A tyrosine in the N-terminal loop is the most distinctive residue of this site on an HTH luxR-type domain-containing protein from the Terrabacteria group. The binder, a nanobody, surrounds it with framework and CDR3 residues. Nothing here is measured: the structures are predictions, and every statement about binding is inferred from them.

Target sequence: MKENEYTHKPLLTKREREVFELLVQDKTTKEIASELFISEKTVRNHISNAMQKLGVKGRSQAVVELLRMGELKL

Starting nanobody: EVQLVESGGGLVQPGGSLRLSCAASGFTITLGDSIGWVRRAPGKGEELVARIYLRVAYTSYADSVKGRFTISADISKNTAYLQMNSLRVEDTAVYYCAKLRALGIPGRFRVEYWGQGTLVTVSS

In silico complex, binder last:
């Protein structure tokens, strides 16, 4: 058996991932809130929580690093 | 020739500490890399115990070692480290340094390059 694949807990929660998947589609916070049936504040909180986990200061940097890390796809 | 060479393994009593080093050669560890430590123990299979994504220094750990192990890297020395504290008999394993590739599925990784392994034995 070839043991070349391994799993750790994903960085993003399900809701955080849904938010970031729409961000990579160039959706605004308002559009994301509408699509997910949540408040704009809740969208911003999801973005902020992910940024804190990554240790980054901006949502653009968060998107770049999540893509590089394989947590998001284009 | 790509190599990852581990050192720092050995025999230690429960509650003790060890620091493993992983020196890379044949390639340069860069900010875009992820490095991890995988352990193999009889009857337990293989476990990715720690990984670091270097660009933002993001780390993650298996629940079995969280709070006790710390992964780090020094790019200027082309070396990664695993500090292991509060060691338990259950931590006995061969520890491998690994260069990881993300699979594009969250939390899933493939080993790109394996180290040779270093034996850690925790016993009274």
């Amino acid at each position: 058996m070839k043991e070349n694949e391994y799993t750790h807990k994903p960085l993003l929660t399900k809701r955080e991932r849904e938010v970031f998947e729409l961000l990579v589609q160039d959706k605004t916070t308002k559009e994301i809130a509408s699509e997910l049936f949540i408040s704009e504040k809740t969208v911003r909180n999801h973005i902020s929580n992910a940024m804190q986990k990554l240790g980054v200061k901006g949502r653009s940097q968060a998107v770049v690093e999540l893509l590089r890390m394989g947590e998001l796809k284009l | 020739e790509v190599q990852l060479v581990e050192s720092g393994g050995g025999l230690v009593q429960p509650g003790g500490s060890l620091r493993l080093s992983c020196a890379a050669s044949g390639f340069t560890i860069t900010l875009g890399d992820s490095i991890g430590w995988v352990r193999r123990a009889p009857g337990k299979g293989e476990e990715l115990v720690a990984r670091i994504y270097l660009r933002v220094a993001y780390t993650s750990y298996a629940d079995s070692v969280k709070g006790r192990f710390t992964i780090s890297a020094d790019i200027s020395k082309n070396t990664a480290y695993l500090q292991m504290n509060s060691l338990r008999v259950e931590d006995t394993a061969v520890y491998y340094c690994a260069k990881l590739r993300a699979l594009g599925i969250p939390g899933r990784f493939r080993v790109e390059y394996w180290g040779q392994g270093t034996l850690v034995t925790v016993s009274s």

Numbering is sequential along each chain, not by an antibody scheme. The tyrosine, target Y6, lies against binder V38, E46, L48, V111 and W114. The CDR3 backbone hydrogen-bonds to the backbone of target N4, Y6 and H8, while CDR2 meets a helix bearing target E65, R68 and M69. Each round changes the reference, the best binder so far, which is initially the starting nanobody.

## Round 1: Y58→F + G107→P

Binder Y58 rests against target L11 and M69, and binder G107 forms a backbone hydrogen bond with target H8. The variant scores below the reference.

F58 keeps the same partners. P107 touches target P10, G70 and E71 but loses the backbone bond. Proline has no amide hydrogen and restricts the backbone, so it may suit this pairing poorly, though its effect is not separated from that of F58.

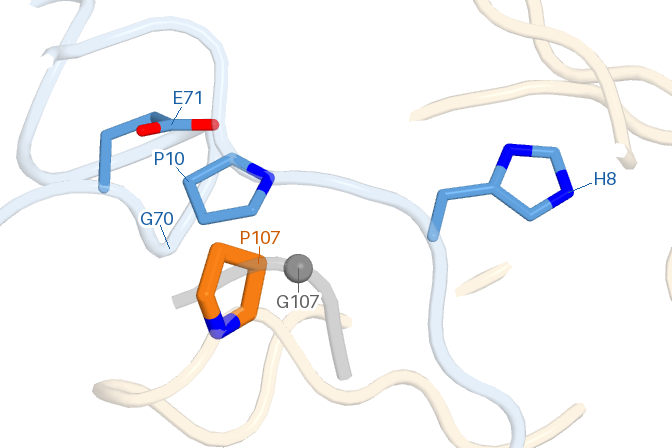
Binder change G107→P, with the old residue in gray, the new one in orange, and target H8, P10, G70 and E71 in blue. These views use one predicted model apiece and draw its polar contacts as dashes; the discussion ignores those that don't recur across predictions.

## Round 2: Y53→R + I105→L

In CDR2, Y53 hydrogen-bonds to target E65 and lies against target M69, while I105 in CDR3 only grazes target G70. Predicted affinity falls sharply.

The variant cannot be placed reliably, so its contacts are unknown. Arginine could in principle pair with glutamate, but it may be a poor substitute for an aromatic ring beside methionine. L105 may also contribute.

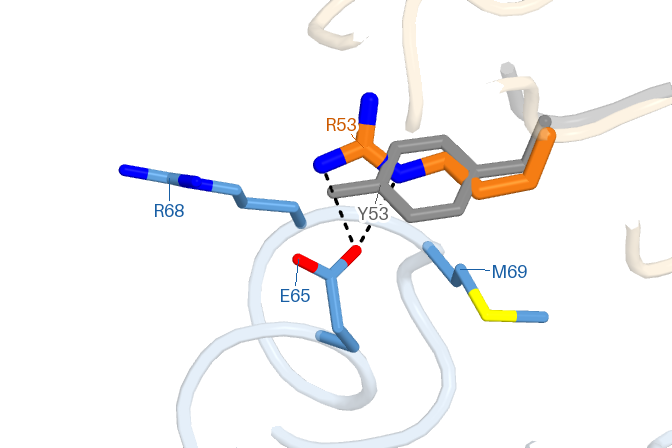
Binder change Y53→R with target E65, R68 and M69.

## Round 3: R55→I + L103→F

R55 in CDR2 forms a salt bridge with target E65 but also lies against the like-charged target R68. L103 in CDR3 touches target E5. Together the changes are predicted to be very damaging.

No dependable binding geometry emerges. Losing the salt bridge, adding a β-branched residue to CDR2 or crowding CDR3 could each be responsible.

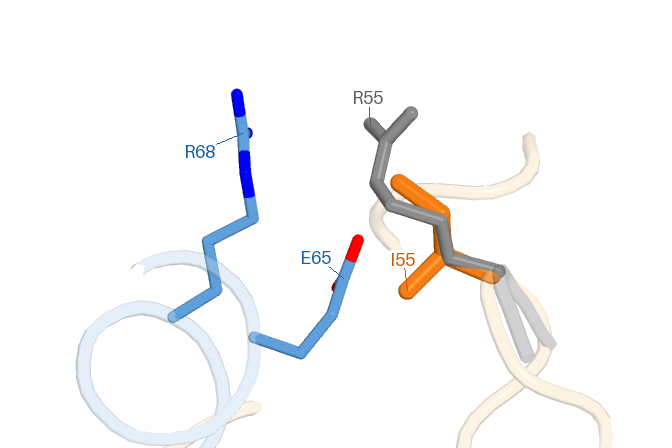
Binder change R55→I, laid onto the earlier design's pose, with target E65 and R68.

## Round 4: Y53→K + V111→S

Binder Y53 contacts target E65 and M69. V111 in CDR3 pairs its backbone with target N4 and leans on target Y6. This variant scores far below the reference.

Its position on the target is uncertain. Both changes replace good packing surfaces with more polar side chains, which plausibly weakens the fit at the target's helix and loop at once.

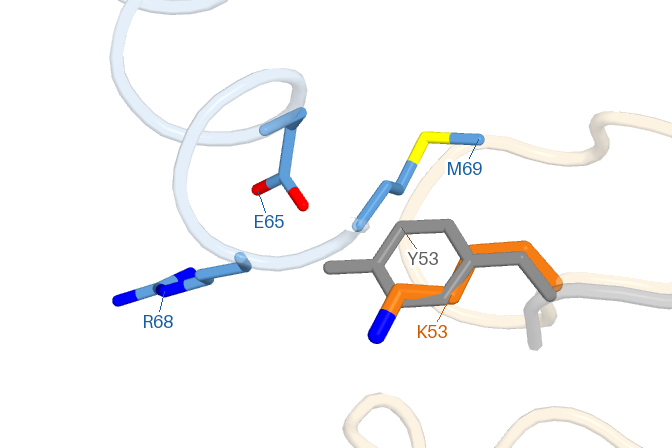
Binder change Y53→K with target E65, R68 and M69.

## Round 5: Y58→L + P106→N

Binder Y58 covers target L11 and M69, and P106 in CDR3 sits against target P10, R17 and E71. The modelled interface deteriorates severely.

The prediction settles on no trustworthy arrangement. Leucine lacks the broad face of a ring, and asparagine lacks the rigidity of proline, so either loss could matter.

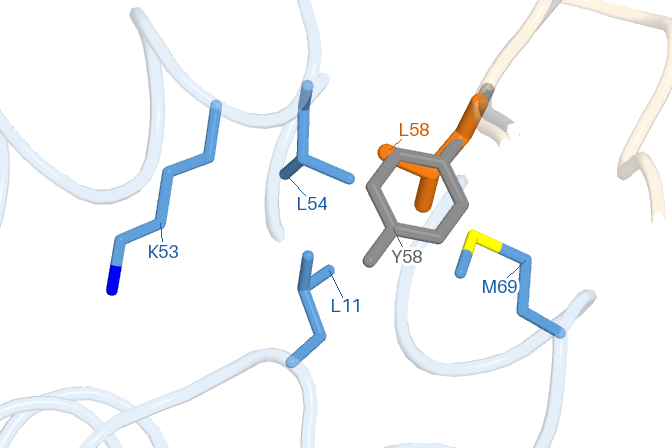
Binder change Y58→L with target L11, K53, L54 and M69.

## Round 6: R55→Y + R110→Y

Both binder arginines form salt bridges, R55 with target E65 and R110 in CDR3 with target E5. They also touch target R68 and N4, respectively. Predicted affinity falls.

Y55 still meets target R68 and Y110 still meets target N4, but the glutamate contacts are gone. Lost charge pairing is a possible cause, although this does not show that either bridge is essential.

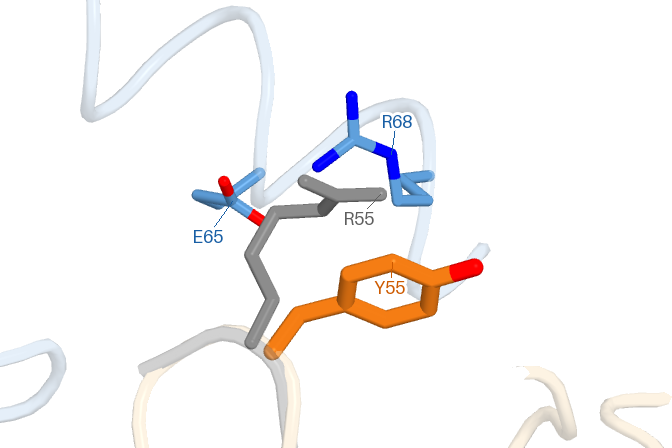
Binder change R55→Y beside target E65 and R68.

## Round 7: R51→H + Y53→K

R51 in CDR2 makes only glancing contact with target H8 and M69, while binder Y53 engages target E65 and M69. The pair scores far below the reference.

The model is too uncertain to give contacts. Every variant with a positive residue at binder position 53 has fared very poorly, suggesting that charge cannot replace the tyrosine, though each carries another change.

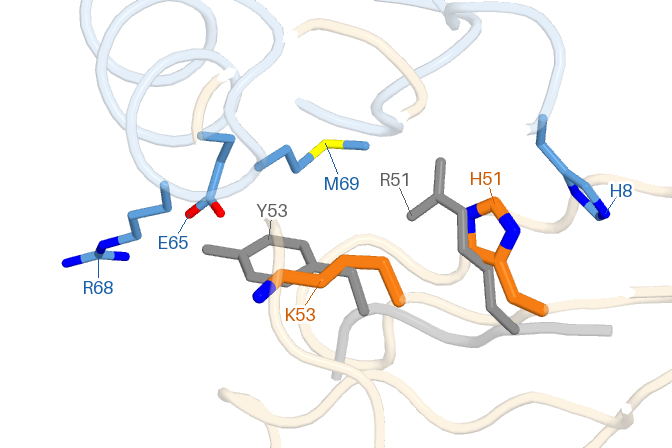
Binder changes R51→H + Y53→K with target H8, E65, R68 and M69.

## Round 8: F109→V

F109 in CDR3 holds target Y6 through a backbone hydrogen bond. With valine here, predicted affinity rises, and the variant becomes the reference.

V109 keeps that bond and adds packing against target Y6 and H8. Target H8 also changes partners, leaving binder L48 and S60 to hydrogen-bond with and rest against binder R51. The smaller side chain may let the target loop settle closer to CDR3.

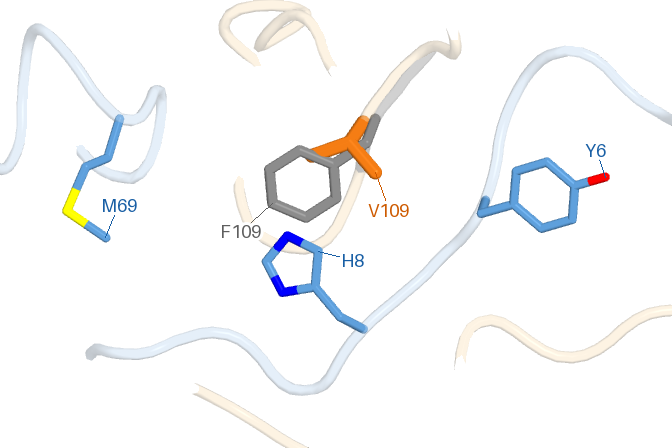
Binder change F109→V near target Y6, H8 and M69.

## Round 9: R101→K + V109→F

R101 in CDR3 has no persistent target contact, and binder V109 lies against target Y6 and H8. The modelled interface deteriorates.

K101 likewise makes no lasting contact, and F109 keeps only the backbone bond. Target H8 returns to binder L48 and S60, while binder R51 loses its bonds to target H8 and E71. This largely undoes round 8, so the reversion is the likelier cause.

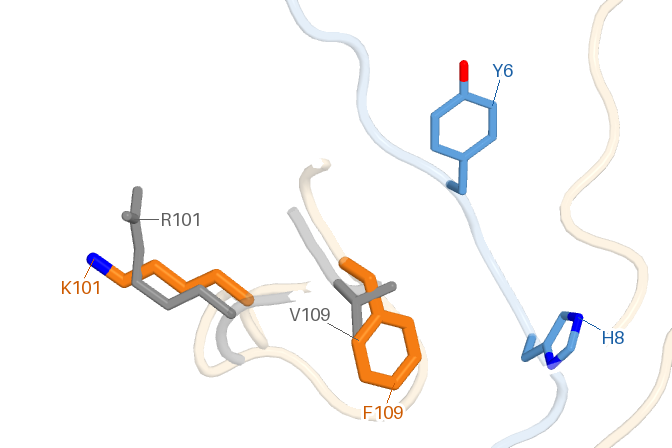
Binder changes R101→K + V109→F with target Y6 and H8.

## Round 10: Y53→L + I105→S

Binder Y53 lies across target E65 and M69, hydrogen-bonding to the glutamate, and binder I105 brushes target G70. The combination is predicted to be damaging.

L53 retains only target M69, S105 skims target M69 and G70, and binder R51 loses its salt bridge to target E71. Leucine may preserve the hydrophobic part of tyrosine's role, which would fit a milder decline than in the lysine and arginine variants.

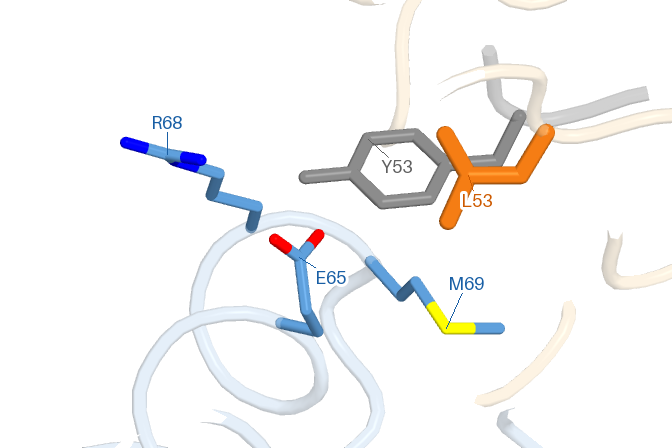
Binder change Y53→L beside target E65, R68 and M69.

## Round 11: P106→H + R108→Y

In the reference's CDR3, P106 touches target E71, while R108 forms a salt bridge with target E5 and rests on target T7. Predicted affinity drops steeply.

H106 meets target R17 instead, and Y108 keeps target T7 without the bridge. A looser CDR3, the lost charge pair or both could account for the drop.

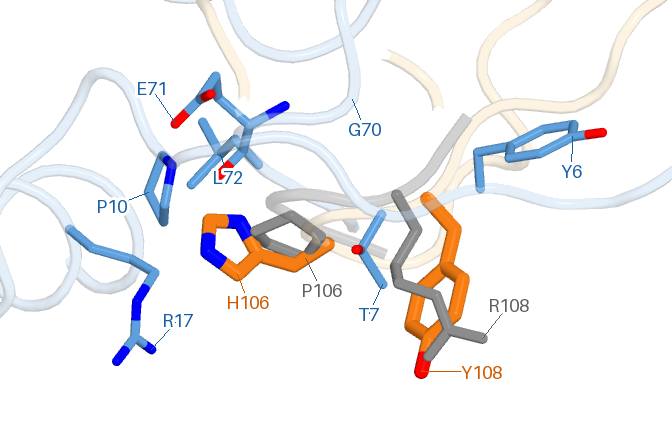
Binder changes P106→H + R108→Y among target residues including T7, P10, R17 and E71.

## Round 12: S34→N

S34 in CDR1 makes no consistent contact with the target. The variant scores below the reference.

N34 makes none either, but binder R51 loses its bridge to target E71, and binder E46 comes near the like-charged target E3. The effect may be indirect, since local contacts do not explain it.

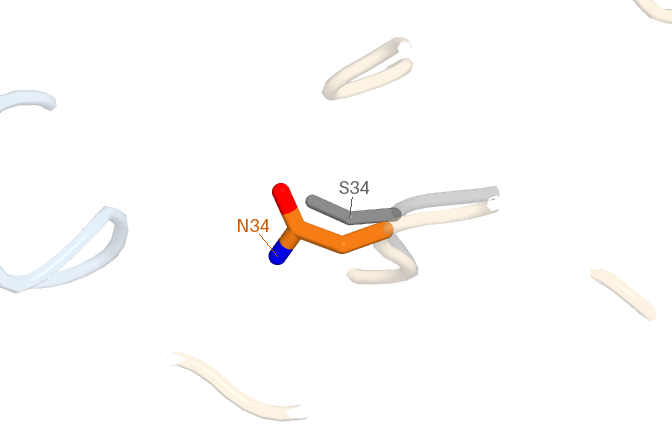
Binder change S34→N, with no target residue near enough to be drawn.

## Round 13: V56→A

V56 in CDR2 sits against target E65. Shortening it to alanine is predicted to be highly damaging.

A56 leaves the glutamate and scarcely reaches target L54. Binder Y53 also loses its packing against target E65, and binder R51 and P106 lose contacts with target E71. The valine's bulk probably helps seat CDR2 on the helix, supporting contacts well beyond its own.

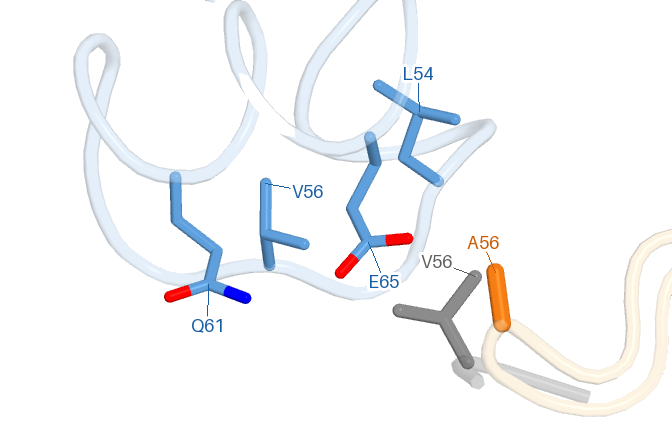
Binder change V56→A near the target's L54, V56, Q61 and E65.

## Round 14: A102→P + V111→L

In CDR3, A102 touches target M69, and V111 contacts target Y6 and the backbone of target N4. The modelled interface improves, and both changes join V109 in the reference.

P102 and L111 keep the same partners. The target's N-terminus shifts, with M1 meeting binder V38 and E46 as target K2 leaves binder E46, Y96 and W114. Proline may stiffen CDR3 and leucine may fill space better, but neither is tested alone.

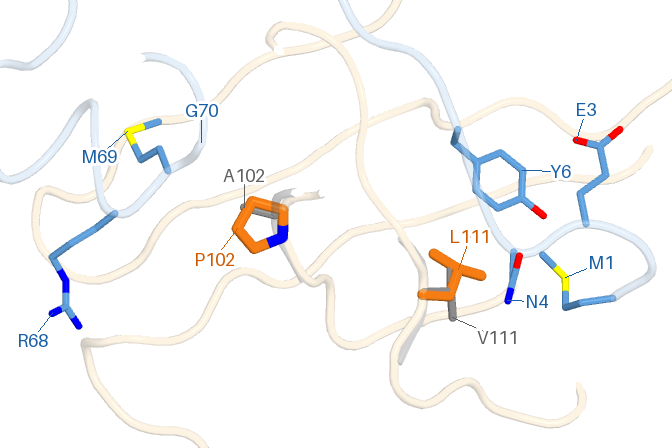
Binder changes A102→P + V111→L among target residues including M1, N4, Y6 and M69.

## Round 15: R55→G + V109→F

Binder R55 pairs with target E65 close to the positive target R68, and binder V109 contacts target Y6 and H8. This variant scores above the reference and replaces it.

G55 hardly reaches target E65, and F109 keeps only its backbone bond. Binder Y53 now leans on target R68, binder L48 regains a backbone hydrogen bond with target H8, and binder R51 bonds to the backbone of target K9. Salt bridges from binder R51 to target E71 and binder R110 to target E5 disappear.

Glycine may relieve repulsion from target R68 without the bulk of isoleucine or tyrosine. Valine was earlier preferred at position 109, which points toward G55, but CDR3 has since changed and the credit remains uncertain.

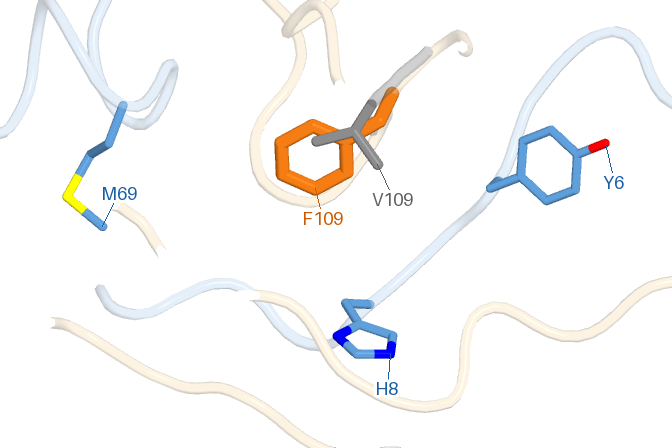
Binder change V109→F near target Y6, H8 and M69.

## Round 16: F109→L

Binder F109 again engages target Y6 through its backbone. Predicted affinity falls greatly with leucine in its place.

L109 keeps the bond and adds packing with target Y6 and H8, but binder L48 loses target H8 and binder R51 loses its bond to target K9. Valine made a similar trade with the opposite outcome, so contacts alone do not explain this. Side-chain shape or the altered surroundings may matter.

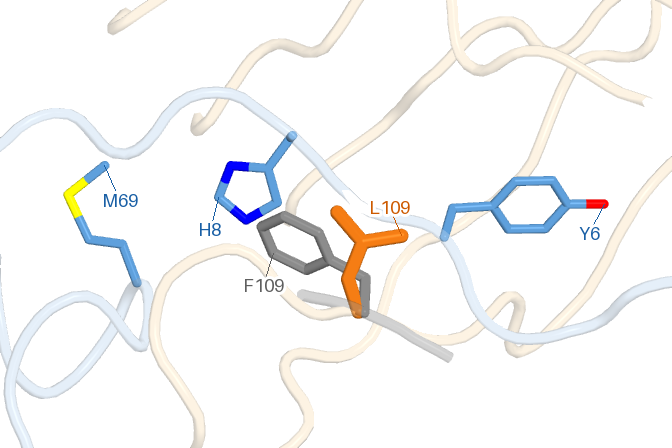
Binder change F109→L near target Y6, H8 and M69.

## What the predictions favor

The best design is that of round 15, carrying R55→G + A102→P + V111→L, with position 109 back to phenylalanine. It scores far above the start, and its interface is predicted with moderate confidence.

Final nanobody: EVQLVESGGGLVQPGGSLRLSCAASGFTITLGDSIGWVRRAPGKGEELVARIYLGVAYTSYADSVKGRFTISADISKNTAYLQMNSLRVEDTAVYYCAKLRPLGIPGRFRLEYWGQGTLVTVSS

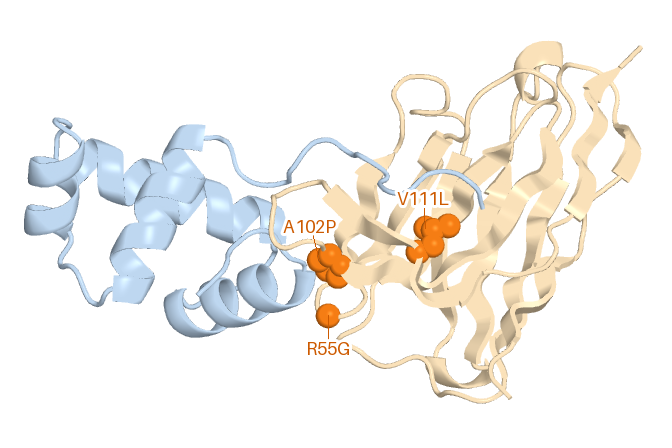
The whole final complex, with the target pale blue, the binder pale orange and side chains that differ from the start as orange spheres.

Along the target's N-terminal loop, the predictions favor backbone pairing through binder G107 and F109, with binder V38, E46, L48 and a hydrophobic residue at 111 enclosing target Y6. Binder R51 and S60 supply hydrogen bonds to target H8. The favored CDR3 has prolines at 102 and 106 and an arginine at 108 facing target E5, though this evidence comes from paired changes. Position 109 needs checking in context: valine beats phenylalanine in one background, while leucine is far worse in another.

At the target's helix, the predictions favor binder Y53, which both packs and hydrogen-bonds, valine's bulk at 56, and an aromatic residue at 58 over target L11 and M69. Glycine is accommodated at binder position 55, where a salt bridge is dispensable. They argue against alanine at binder position 56 and asparagine at 34 and, less certainly, against a positive charge at 53, proline at 107 and serine at 111.